Residue replacements in a minibinder against the HNH endonuclease from Caloramator

The target is the HNH endonuclease from Caloramator, possibly one domain of it.

Target sequence: MFIDPKFKIALKCKECGKFKVFDIDLFKEKLGSFHCDCKNNILNYGIKGANIILEADCVFCNKKHRLKFKVRDIIEKPLKIINCPFTDFEIIFAGKNNSVDDIISKYESDMIELLKLLGFDIQVNLRRF
Starting binder, the first parent sequence: QNKKFNMYEFQKARRALKVARELKKEGRKVTIETVKEAVKRKFKGLTARHLTKFLDELEKALQ

Modelled complex:
Amino acid sequence: MFIDPKFKIALKCKECGKFKVFDIDLFKEKLGSFHCDCKNNILNYGIKGANIILEADCVFCNKKHRLKFKVRDIIEKPLKIINCPFTDFEIIFAGKNNSVDDIISKYESDMIELLKLLGFDIQVNLRRF
Amino acid sequence: QNKKFNMYEFQKARRALKVARELKKEGRKVTIETVKEAVKRKFKGLTARHLTKFLDELEKALQ
Repeated sequence: MFIDPKFKIALKCKECGKFKVFDIDLFKEKLGSFHCDCKNNILNYGIKGANIILEADCVFCNKKHRLKFKVRDIIEKPLKIINCPFTDFEIIFAGKNNSVDDIISKYESDMIELLKLLGFDIQVNLRRF
Repeated sequence: QNKKFNMYEFQKARRALKVARELKKEGRKVTIETVKEAVKRKFKGLTARHLTKFLDELEKALQ
């Protein structure tokens, strides 16, 4: 069976506000914890059977979400976006190759279009730090 | 001008843009105030609060 278990996962640290991207290889680690440079634990994951369980703090509703998905739904898709169940804002981006960077570029384009509709022609950039 | 925004602002802008597009399609004026009014009709609770706060902050940043 050919399965590529490697993907990038991106989310924002609640404490320092930095947008962090981590590399995950499910064949190397069945359990993992990711910390921001500020030492805050921002994502935990674990494999249980055919499922992955993700645990992360949500900045939109201020609750901790524990979310279960099929491993297949994450590793076989170019991009999986996981939303807060209460606010429907995106909290976790999981993707292969450049898919996370591509979605960020799309969001930047959306901001530019919004500003144009509001009467402003302004260049915008993501503040990652 | 060149402005930097964080990811939260981009995520909120995406929702505000959909509302702004709907207003334009209906032939209505697209302003901070009309988008805020439409956001309050379309979204509820915490989501509407995040979006209206974003639009208030955006207006201040663009002055």

Every structure and effect described here is computed by a structural model, plausible but not verified by measurement.

1. From what the model says, Phe5 to Ile, Leu17 to Tyr and Ala20 to Gly together likely diminish binding, by a large margin. The parent sequence stays unchanged. Phe5, in the binder's first strand, rests on target Met111 and Val124 and pairs through its backbone with Asn125 and Arg127; Ile5 keeps none of this. In the first helix, Tyr17 swaps target Asp110 for Leu117, and residue 20 is marginal either way. Lys3 also loses its strand pairing. The smaller Ile may fill the Phe5 site poorly, though three replacements share the result.

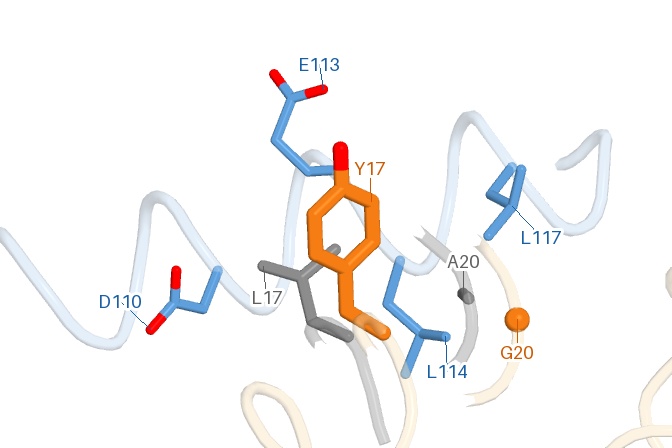
Close-up of Leu17 to Tyr and Ala20 to Gly, with the old side chains gray, the new ones orange and target residues Asp110, Glu113, Leu114 and Leu117 blue. In every panel, a dashed line is a polar contact in that particular model; the discussion ignores those that don't recur across predictions.

2. Binding of this binder to the target, given Asn6 to Ser and Lys12 to Ile, is predicted to rise. Both replacements enter the parent sequence. Binder Lys12, in the first helix, lies against target Phe89; Ile12 touches both Phe60 and Phe89. Residue 6, in the loop before that helix, has only slight contact before and after. A likely reason is that a nonpolar side chain suits two aromatic rings better than a charged one, but the variant doesn't separate the two changes.

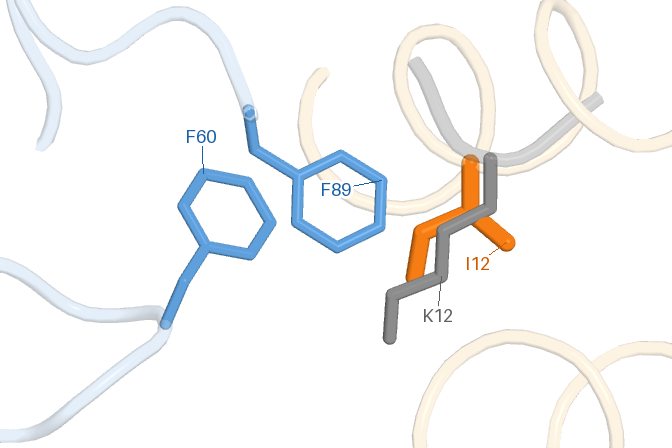
Close-up of Lys12 to Ile, with target residues Phe60 and Phe89.

3. For Lys3 to Met and Tyr8 to Ser, binding to the target is predicted to be higher. Both are carried forward. Met3, in the first strand, keeps the contact with target Ile122 and the backbone pairing with Gln123 and Asn125. At the start of the first helix, Tyr8 sits against target Lys12 and Phe60; Ser8 still touches both and adds a hydrogen bond to that lysine. Met probably suits Ile122 better than a charged lysine does, though Ser8 may contribute as well.

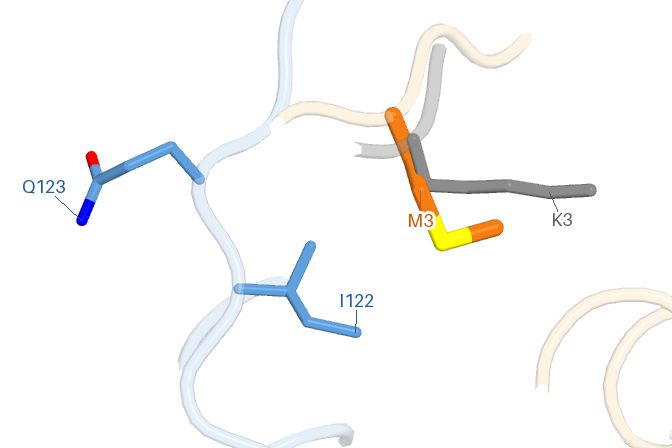
Close-up of Lys3 to Met, with target residues Ile122 and Gln123.

4. From what the model says, Phe10 to Met and Gln11 to Glu likely diminish binding, and strongly. The parent sequence is kept. Phe10, in the first helix, covers target Tyr107, Glu108, Met111, Val124, Asn125 and Leu126; Met10 lands on Phe93, Ile103 and Tyr107 instead. Gln11 touches Phe60, Glu90 and Tyr107 and hydrogen-bonds to the backbone of Glu90, whereas Glu11 holds nothing steadily. Placing a negative charge near target Glu90 is a plausible cause, but the pair is tested together.

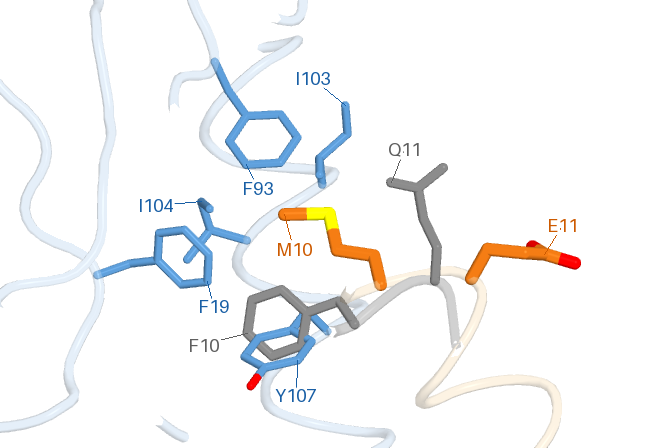
Close-up of Phe10 to Met and Gln11 to Glu, the old binder laid onto the new pose, with target residues Phe19, Phe93, Ile103, Ile104 and Tyr107.

5. Binding of this binder to the target, given Lys4 to His and Leu51 to Ile, is predicted to stay about level. Neither replacement is adopted. Lys4, in the first strand, lies along target Arg127 and hydrogen-bonds to it through its own backbone. His4 keeps that backbone bond while its side chain turns to Asn125. Residue 51, in the third helix, has little to do with the target in either form. Keeping the backbone bond probably helps position 4 tolerate the change.

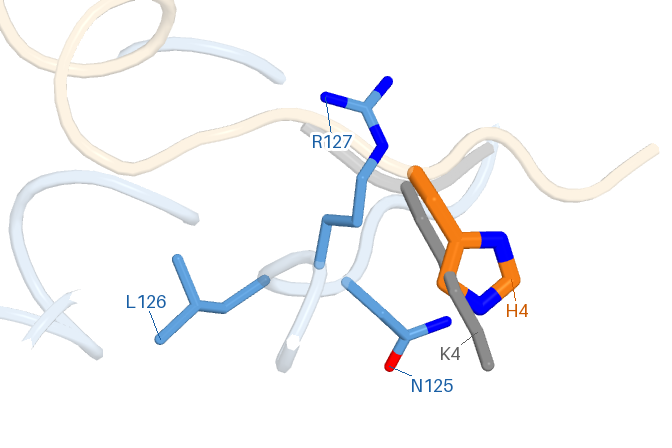
Close-up of Lys4 to His, with target residues Asn125, Leu126 and Arg127.

6. For Glu9 to Ala, Gln11 to Glu and His50 to Leu, binding to the target is predicted to be far lower. The parent sequence stands. Glu9, in the first helix, forms a salt bridge with target Arg127, which Ala9 cannot do. Glu11 loses all the contacts of Gln11. In the third helix, His50 hydrogen-bonds to the backbone of Phe60 and rests on Phe60 and Phe89; Leu50 reaches nothing. The binder also settles in a shifted position, so the share of each change is unclear, but lost polar partners are a likely part of it.

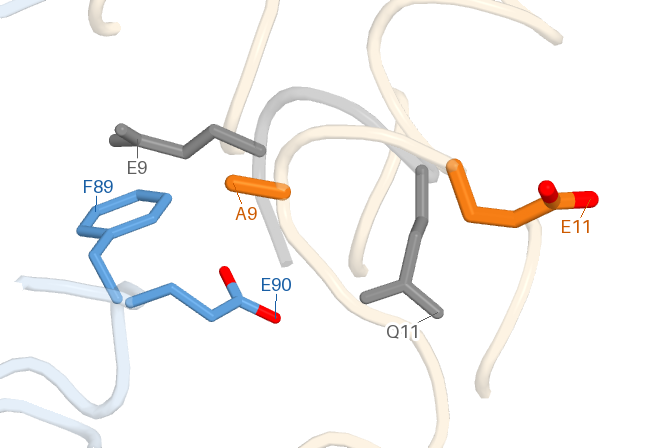
Close-up of Gln11 to Glu and Glu9 to Ala, the old binder laid onto the new pose, with target residues Phe89 and Glu90.

7. From what the model says, Val30 to Ala, Thr31 to Ala and Thr47 to Met likely diminish binding by a wide margin. None is kept. Val30, in a loop, touches target Leu117, and Ala30 does not; Thr31 gives up a faint contact with Leu118. In the third helix, Thr47 sits on Phe89, while Met47 moves to Tyr107 and Asp110 as the whole binder shifts. Ala30 is probably too small to reach Leu117, though the shift blurs any single cause.

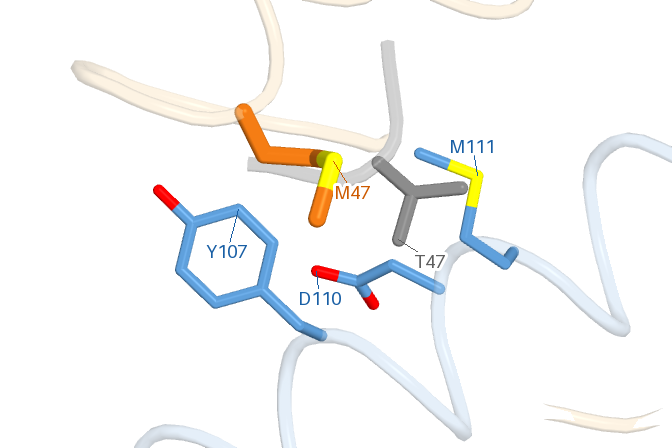
Close-up of Thr47 to Met, the old binder laid onto the new pose, with target residues Tyr107, Asp110 and Met111.

8. Binding of this binder to the target, given Lys4 to His and Gln11 to Glu, is predicted to drop sharply. The parent sequence remains. His4 keeps its backbone bond to Arg127, and the same replacement leaves binding level in variant 5, so suspicion falls on Glu11. That residue still touches Phe60 and Glu90 and gains a hydrogen bond to Tyr107, but its negative charge now lies close to that of Glu90. Binder Arg15 loses its salt bridge with Glu90 too. Repulsion between like charges is the likely problem.

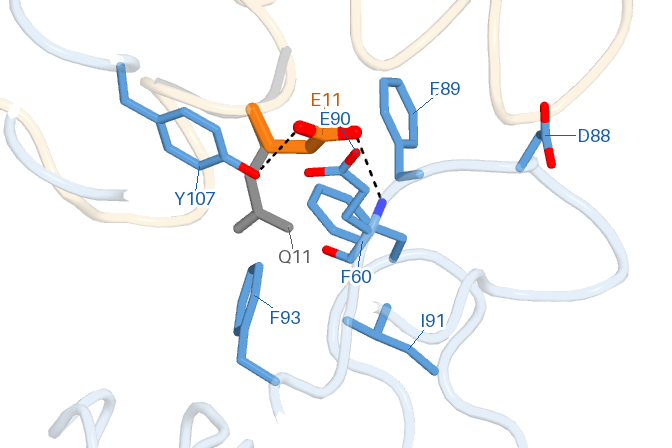
Close-up of Gln11 to Glu, with target residues Phe60, Asp88, Phe89, Glu90, Ile91, Phe93 and Tyr107.

9. For Glu9 to Ala, Phe10 to Met and Gln11 to Glu, binding to the target is predicted to be lower. Nothing is carried forward. Ala9 gives up the salt bridge with Arg127 for a slight touch on Met111. Met10 keeps Tyr107, Glu108, Met111 and Leu126 but leaves Val124 and Asn125. Glu11 again lies near the like charge of Glu90, and Arg15 again loses its salt bridge there. Poorer charge pairing probably matters, without showing which replacement costs most.

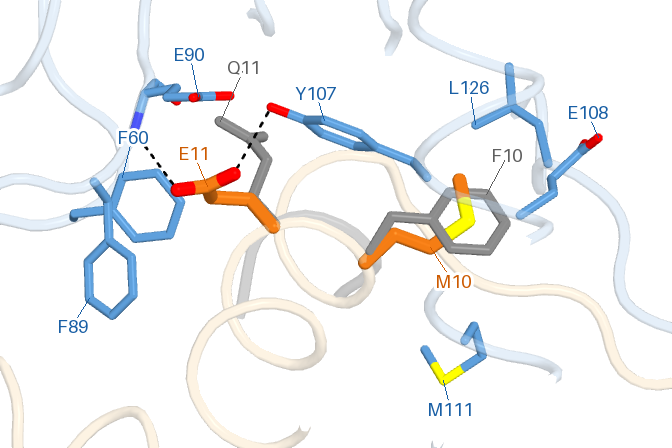
Close-up of Gln11 to Glu and Phe10 to Met, with target residues Phe60, Phe89, Glu90, Tyr107, Glu108, Met111 and Leu126.

10. From what the model says, Met7 to Ile, Arg15 to Leu and Ile32 to Leu likely diminish binding, with a large effect. The parent sequence is unchanged. Met7, in the first helix, touches target Phe19, Phe93, Ile104, Tyr107 and Leu126; Ile7 touches none of them. Arg15 bonds to the backbone of Asp88, lies on Phe89 and pairs with Glu90, and Leu15 loses all three. Leu32, in the second helix, still meets Leu118. Leucine has no charge to offer Glu90, which likely adds to the loss at position 7.

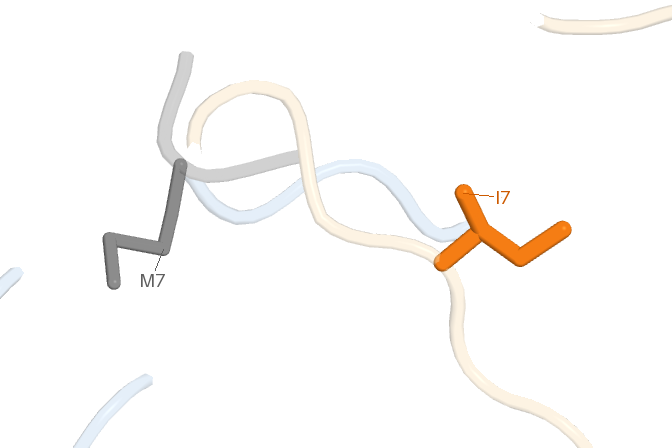
Close-up of Met7 to Ile, the old binder laid onto the new pose, with no target residue close enough to be drawn.

11. Binding of this binder to the target, given Phe10 to Arg and Gln11 to Glu, is predicted to drop steeply. Both are left out. Arg10 gains a salt bridge with target Glu90 and touches Phe93, Ile103 and Tyr107, but it leaves Met111, Val124 and Leu126. Glu11 has no lasting contact. The binder shifts, and its first two residues let go of Gln123 and Asn125. A charged side chain probably fits this largely nonpolar patch poorly, though Glu11 confounds the reading.

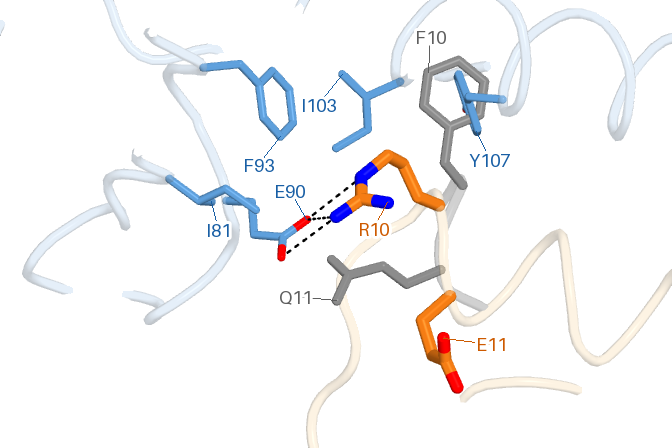
Close-up of Phe10 to Arg and Gln11 to Glu, the old binder laid onto the new pose, with target residues Ile81, Glu90, Phe93, Ile103 and Tyr107.

12. For Arg14 to Tyr, Ala16 to Val and Thr47 to Trp, binding to the target is predicted to be much lower. The parent sequence holds. Arg14, in the first helix, forms salt bridges with target Glu90 and Asp110; Tyr14 only grazes Lys106 and Asp110. Val16 still meets Leu114, and Trp47 still meets Phe89. Some strand pairing with Gln123 disappears as well. Losing a positive charge that faces two acids is the likeliest reason, but the variant doesn't isolate it.

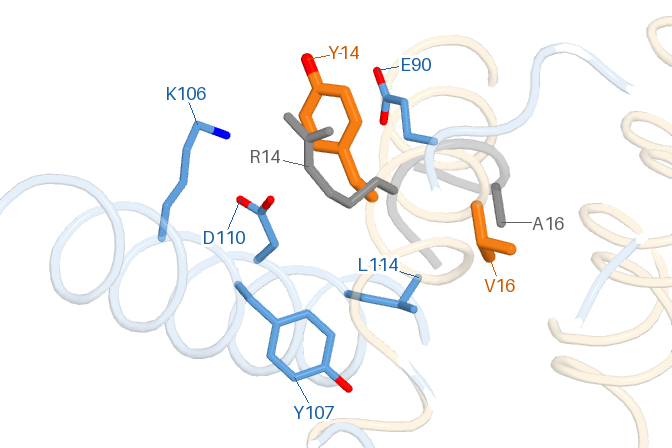
Close-up of Arg14 to Tyr and Ala16 to Val, with target residues Glu90, Lys106, Tyr107, Asp110 and Leu114.

13. From what the model says, Phe10 to Glu, Gln11 to Ile and Leu58 to Phe likely diminish binding. None is adopted. Glu10 stays near Tyr107, Glu108 and Met111 but drops Val124, Asn125 and Leu126. Ile11 adds Phe89 and Phe93 while losing the hydrogen bond to the backbone of Glu90. Phe58, in the third helix, extends from Leu115 to Leu118 and Phe120. These added contacts don't rescue the variant, perhaps because Glu10 puts a negative charge beside target Glu108.

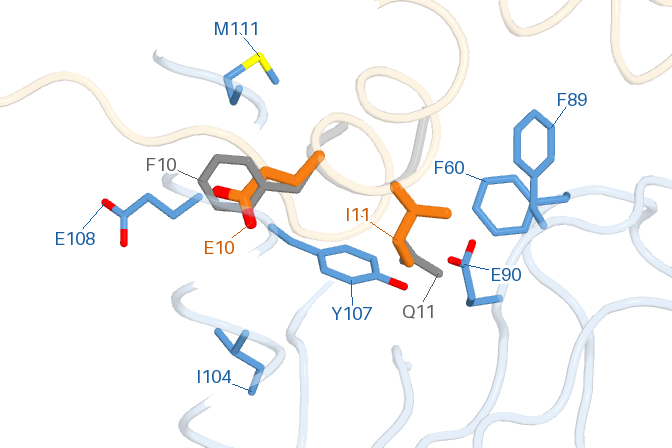
Close-up of Phe10 to Glu and Gln11 to Ile, with target residues Phe60, Phe89, Glu90, Ile104, Tyr107, Glu108 and Met111.

14. Binding of this binder to the target, given Glu9 to Leu and Leu46 to Arg, is predicted to drop a great deal. The parent sequence stays. Leu9 loses the salt bridge with target Arg127 and only brushes Met111. In the third helix, Leu46 touches Cys61 and Thr87, and Arg46 keeps just Thr87. The binder's first two residues also release Gln123 and Asn125. The missing negative charge opposite Arg127 is a reasonable suspect, with Arg46 not cleared.

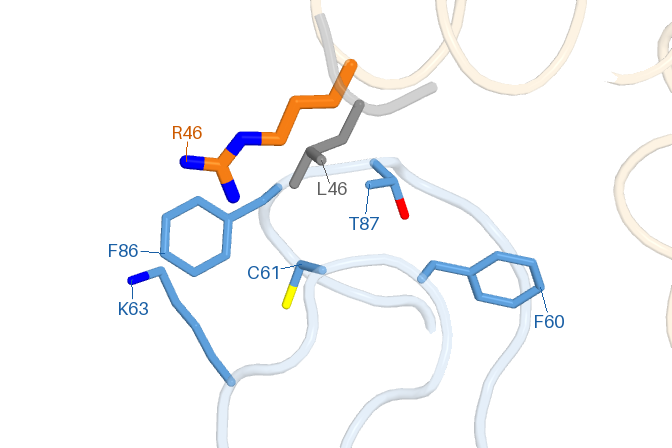
Close-up of Leu46 to Arg, with target residues Phe60, Cys61, Lys63, Phe86 and Thr87.

15. For Phe10 to Met and Thr52 to Ile, binding to the target is predicted to be about steady. The parent sequence is retained. Met10 keeps Tyr107, Glu108, Met111 and Leu126 and gives up Val124 and Asn125. Residue 52, in the third helix, makes no lasting contact in either form. Met is also large and nonpolar, which probably lets it stand in for Phe here.

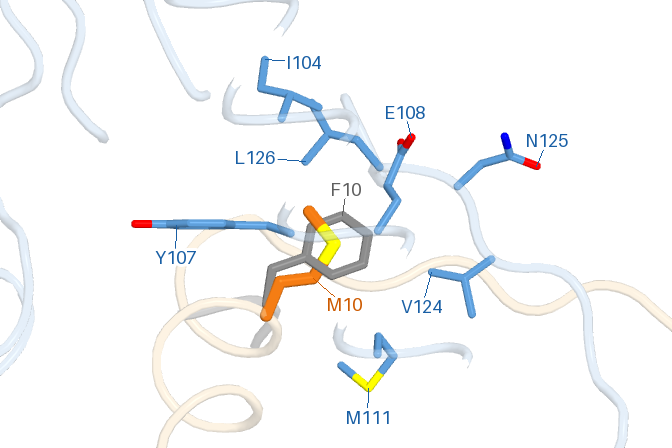
Close-up of Phe10 to Met, with target residues Ile104, Tyr107, Glu108, Met111, Val124, Asn125 and Leu126.

16. From what the model says, Ile12 to Val, Ala13 to Gln and Leu62 to Ala likely diminish binding, and heavily. No change is kept. Val12 holds Phe89 but loses Phe60. Gln13, also in the first helix, still meets Met111. Ala62, near the end of the third helix, keeps Phe120 but not Leu115. The binder shifts and its first strand loses contacts with Gln123. Smaller nonpolar side chains at 12 and 62 probably cover less of the target, but the shift prevents a firm assignment.

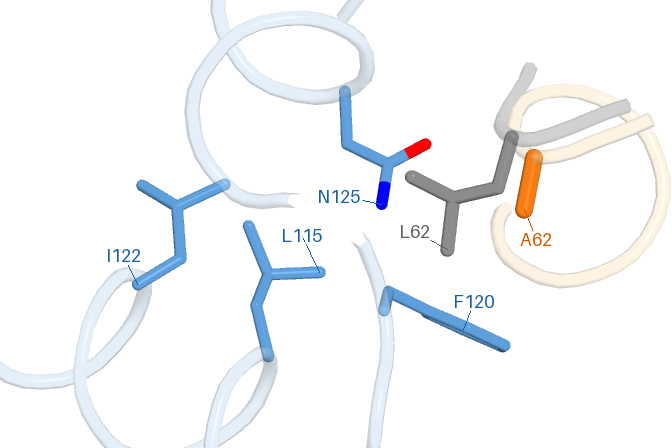
Close-up of Leu62 to Ala, with target residues Leu115, Phe120, Ile122 and Asn125.

17. Binding of this binder to the target, given Gln1 to Glu and Arg15 to Ile, is predicted to drop. The parent sequence is untouched. Gln1, at the start of the chain, pairs through its backbone with Gln123, and Glu1 only skims that area. Ile15 still lies on Phe89 but loses the hydrogen bond to the backbone of Asp88 and the salt bridge with Glu90. An uncharged side chain cannot answer Glu90, a likely part of the loss.

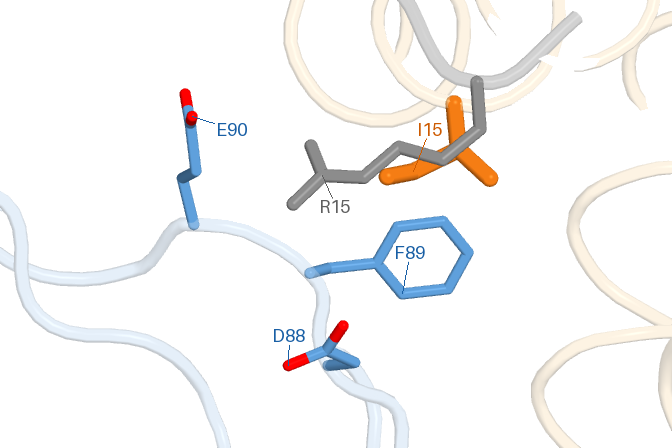
Close-up of Arg15 to Ile, with target residues Asp88, Phe89 and Glu90.

18. For Phe5 to Leu and Arg14 to Gln, binding to the target is predicted to be lower. Neither goes forward. Leu5 keeps Met111, Val124 and the backbone pairing with Asn125 and Arg127. Gln14 keeps Tyr107 but loses both salt bridges, to Glu90 and Asp110. The lost charge pairing is the clearer explanation, although Leu5 may fill its site less well than Phe5.

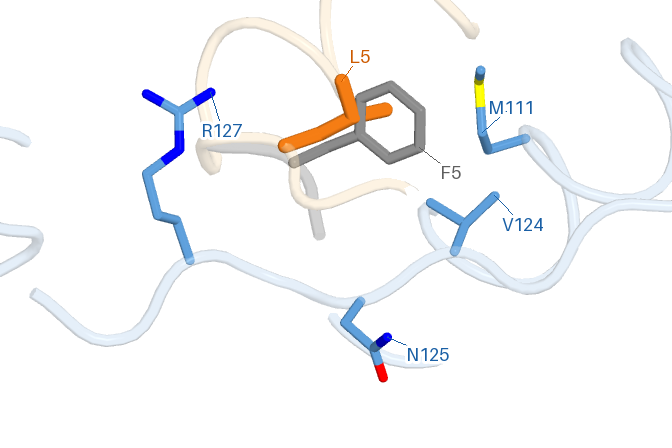
Close-up of Phe5 to Leu, with target residues Met111, Val124, Asn125 and Arg127.

19. From what the model says, Phe10 to Met, Gln11 to Glu and Leu46 to Arg together likely enhance binding. All three enter the parent sequence. Met10 keeps Tyr107, Glu108, Met111 and Leu126. Glu11 still lies near the like charge of Glu90, but now forms a salt bridge with target Lys12, which may offset that cost. Arg46 touches Cys61 and hydrogen-bonds to its backbone. Variant 4 has the first two replacements without Arg46 and is predicted far weaker, so Arg46 makes the difference in this setting; the contacts don't show how.

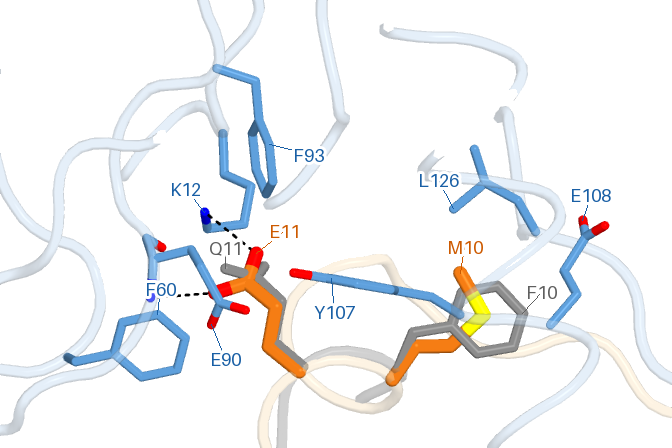
Close-up of Gln11 to Glu and Phe10 to Met, with target residues Lys12, Phe60, Glu90, Phe93, Tyr107, Glu108 and Leu126.

The best design overall is this last variant, which combines Lys3 to Met, Asn6 to Ser, Tyr8 to Ser, Phe10 to Met, Gln11 to Glu, Lys12 to Ile and Leu46 to Arg. Its binding is predicted to be far stronger than that of the starting binder.

Final binder sequence: QNMKFSMSEMEIARRALKVARELKKEGRKVTIETVKEAVKRKFKGRTARHLTKFLDELEKALQ

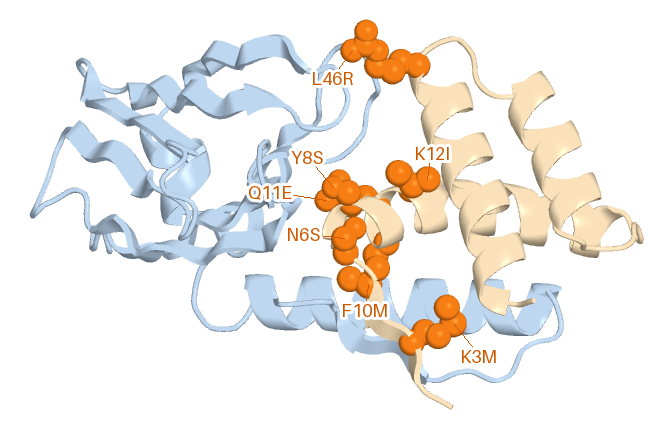
The whole final complex, with the target pale blue, the binder pale orange and the side chains that differ from the start as orange spheres.

What does this target want from a binder? The predictions favor a first strand that pairs with Gln123, Asn125 and Arg127, with nonpolar side chains at 3 and 5 and Phe the safest choice at 5. On the first helix they favor Met at 7, a large nonpolar residue at 10 (Phe or Met) and Ile at 12, against the target's aromatic and aliphatic patches. Charge should be matched: Glu at 9 for Arg127, and Arg at 14 and 15 for Glu90 and Asp110. Every variant that loses one of these is predicted weaker, though always alongside other changes.

Position 11 depends on its surroundings. Gln is the cautious choice, since Glu comes out ahead only with Met10 and Arg46 both present. Arg46 in turn does not rescue the loss of Glu9. On the third helix, His50 and Leu62 look worth keeping, on the evidence of one mixed variant each. Best avoided are a charged residue at 10, uncharged ones at 14 or 15, and trimming several nonpolar contacts at once.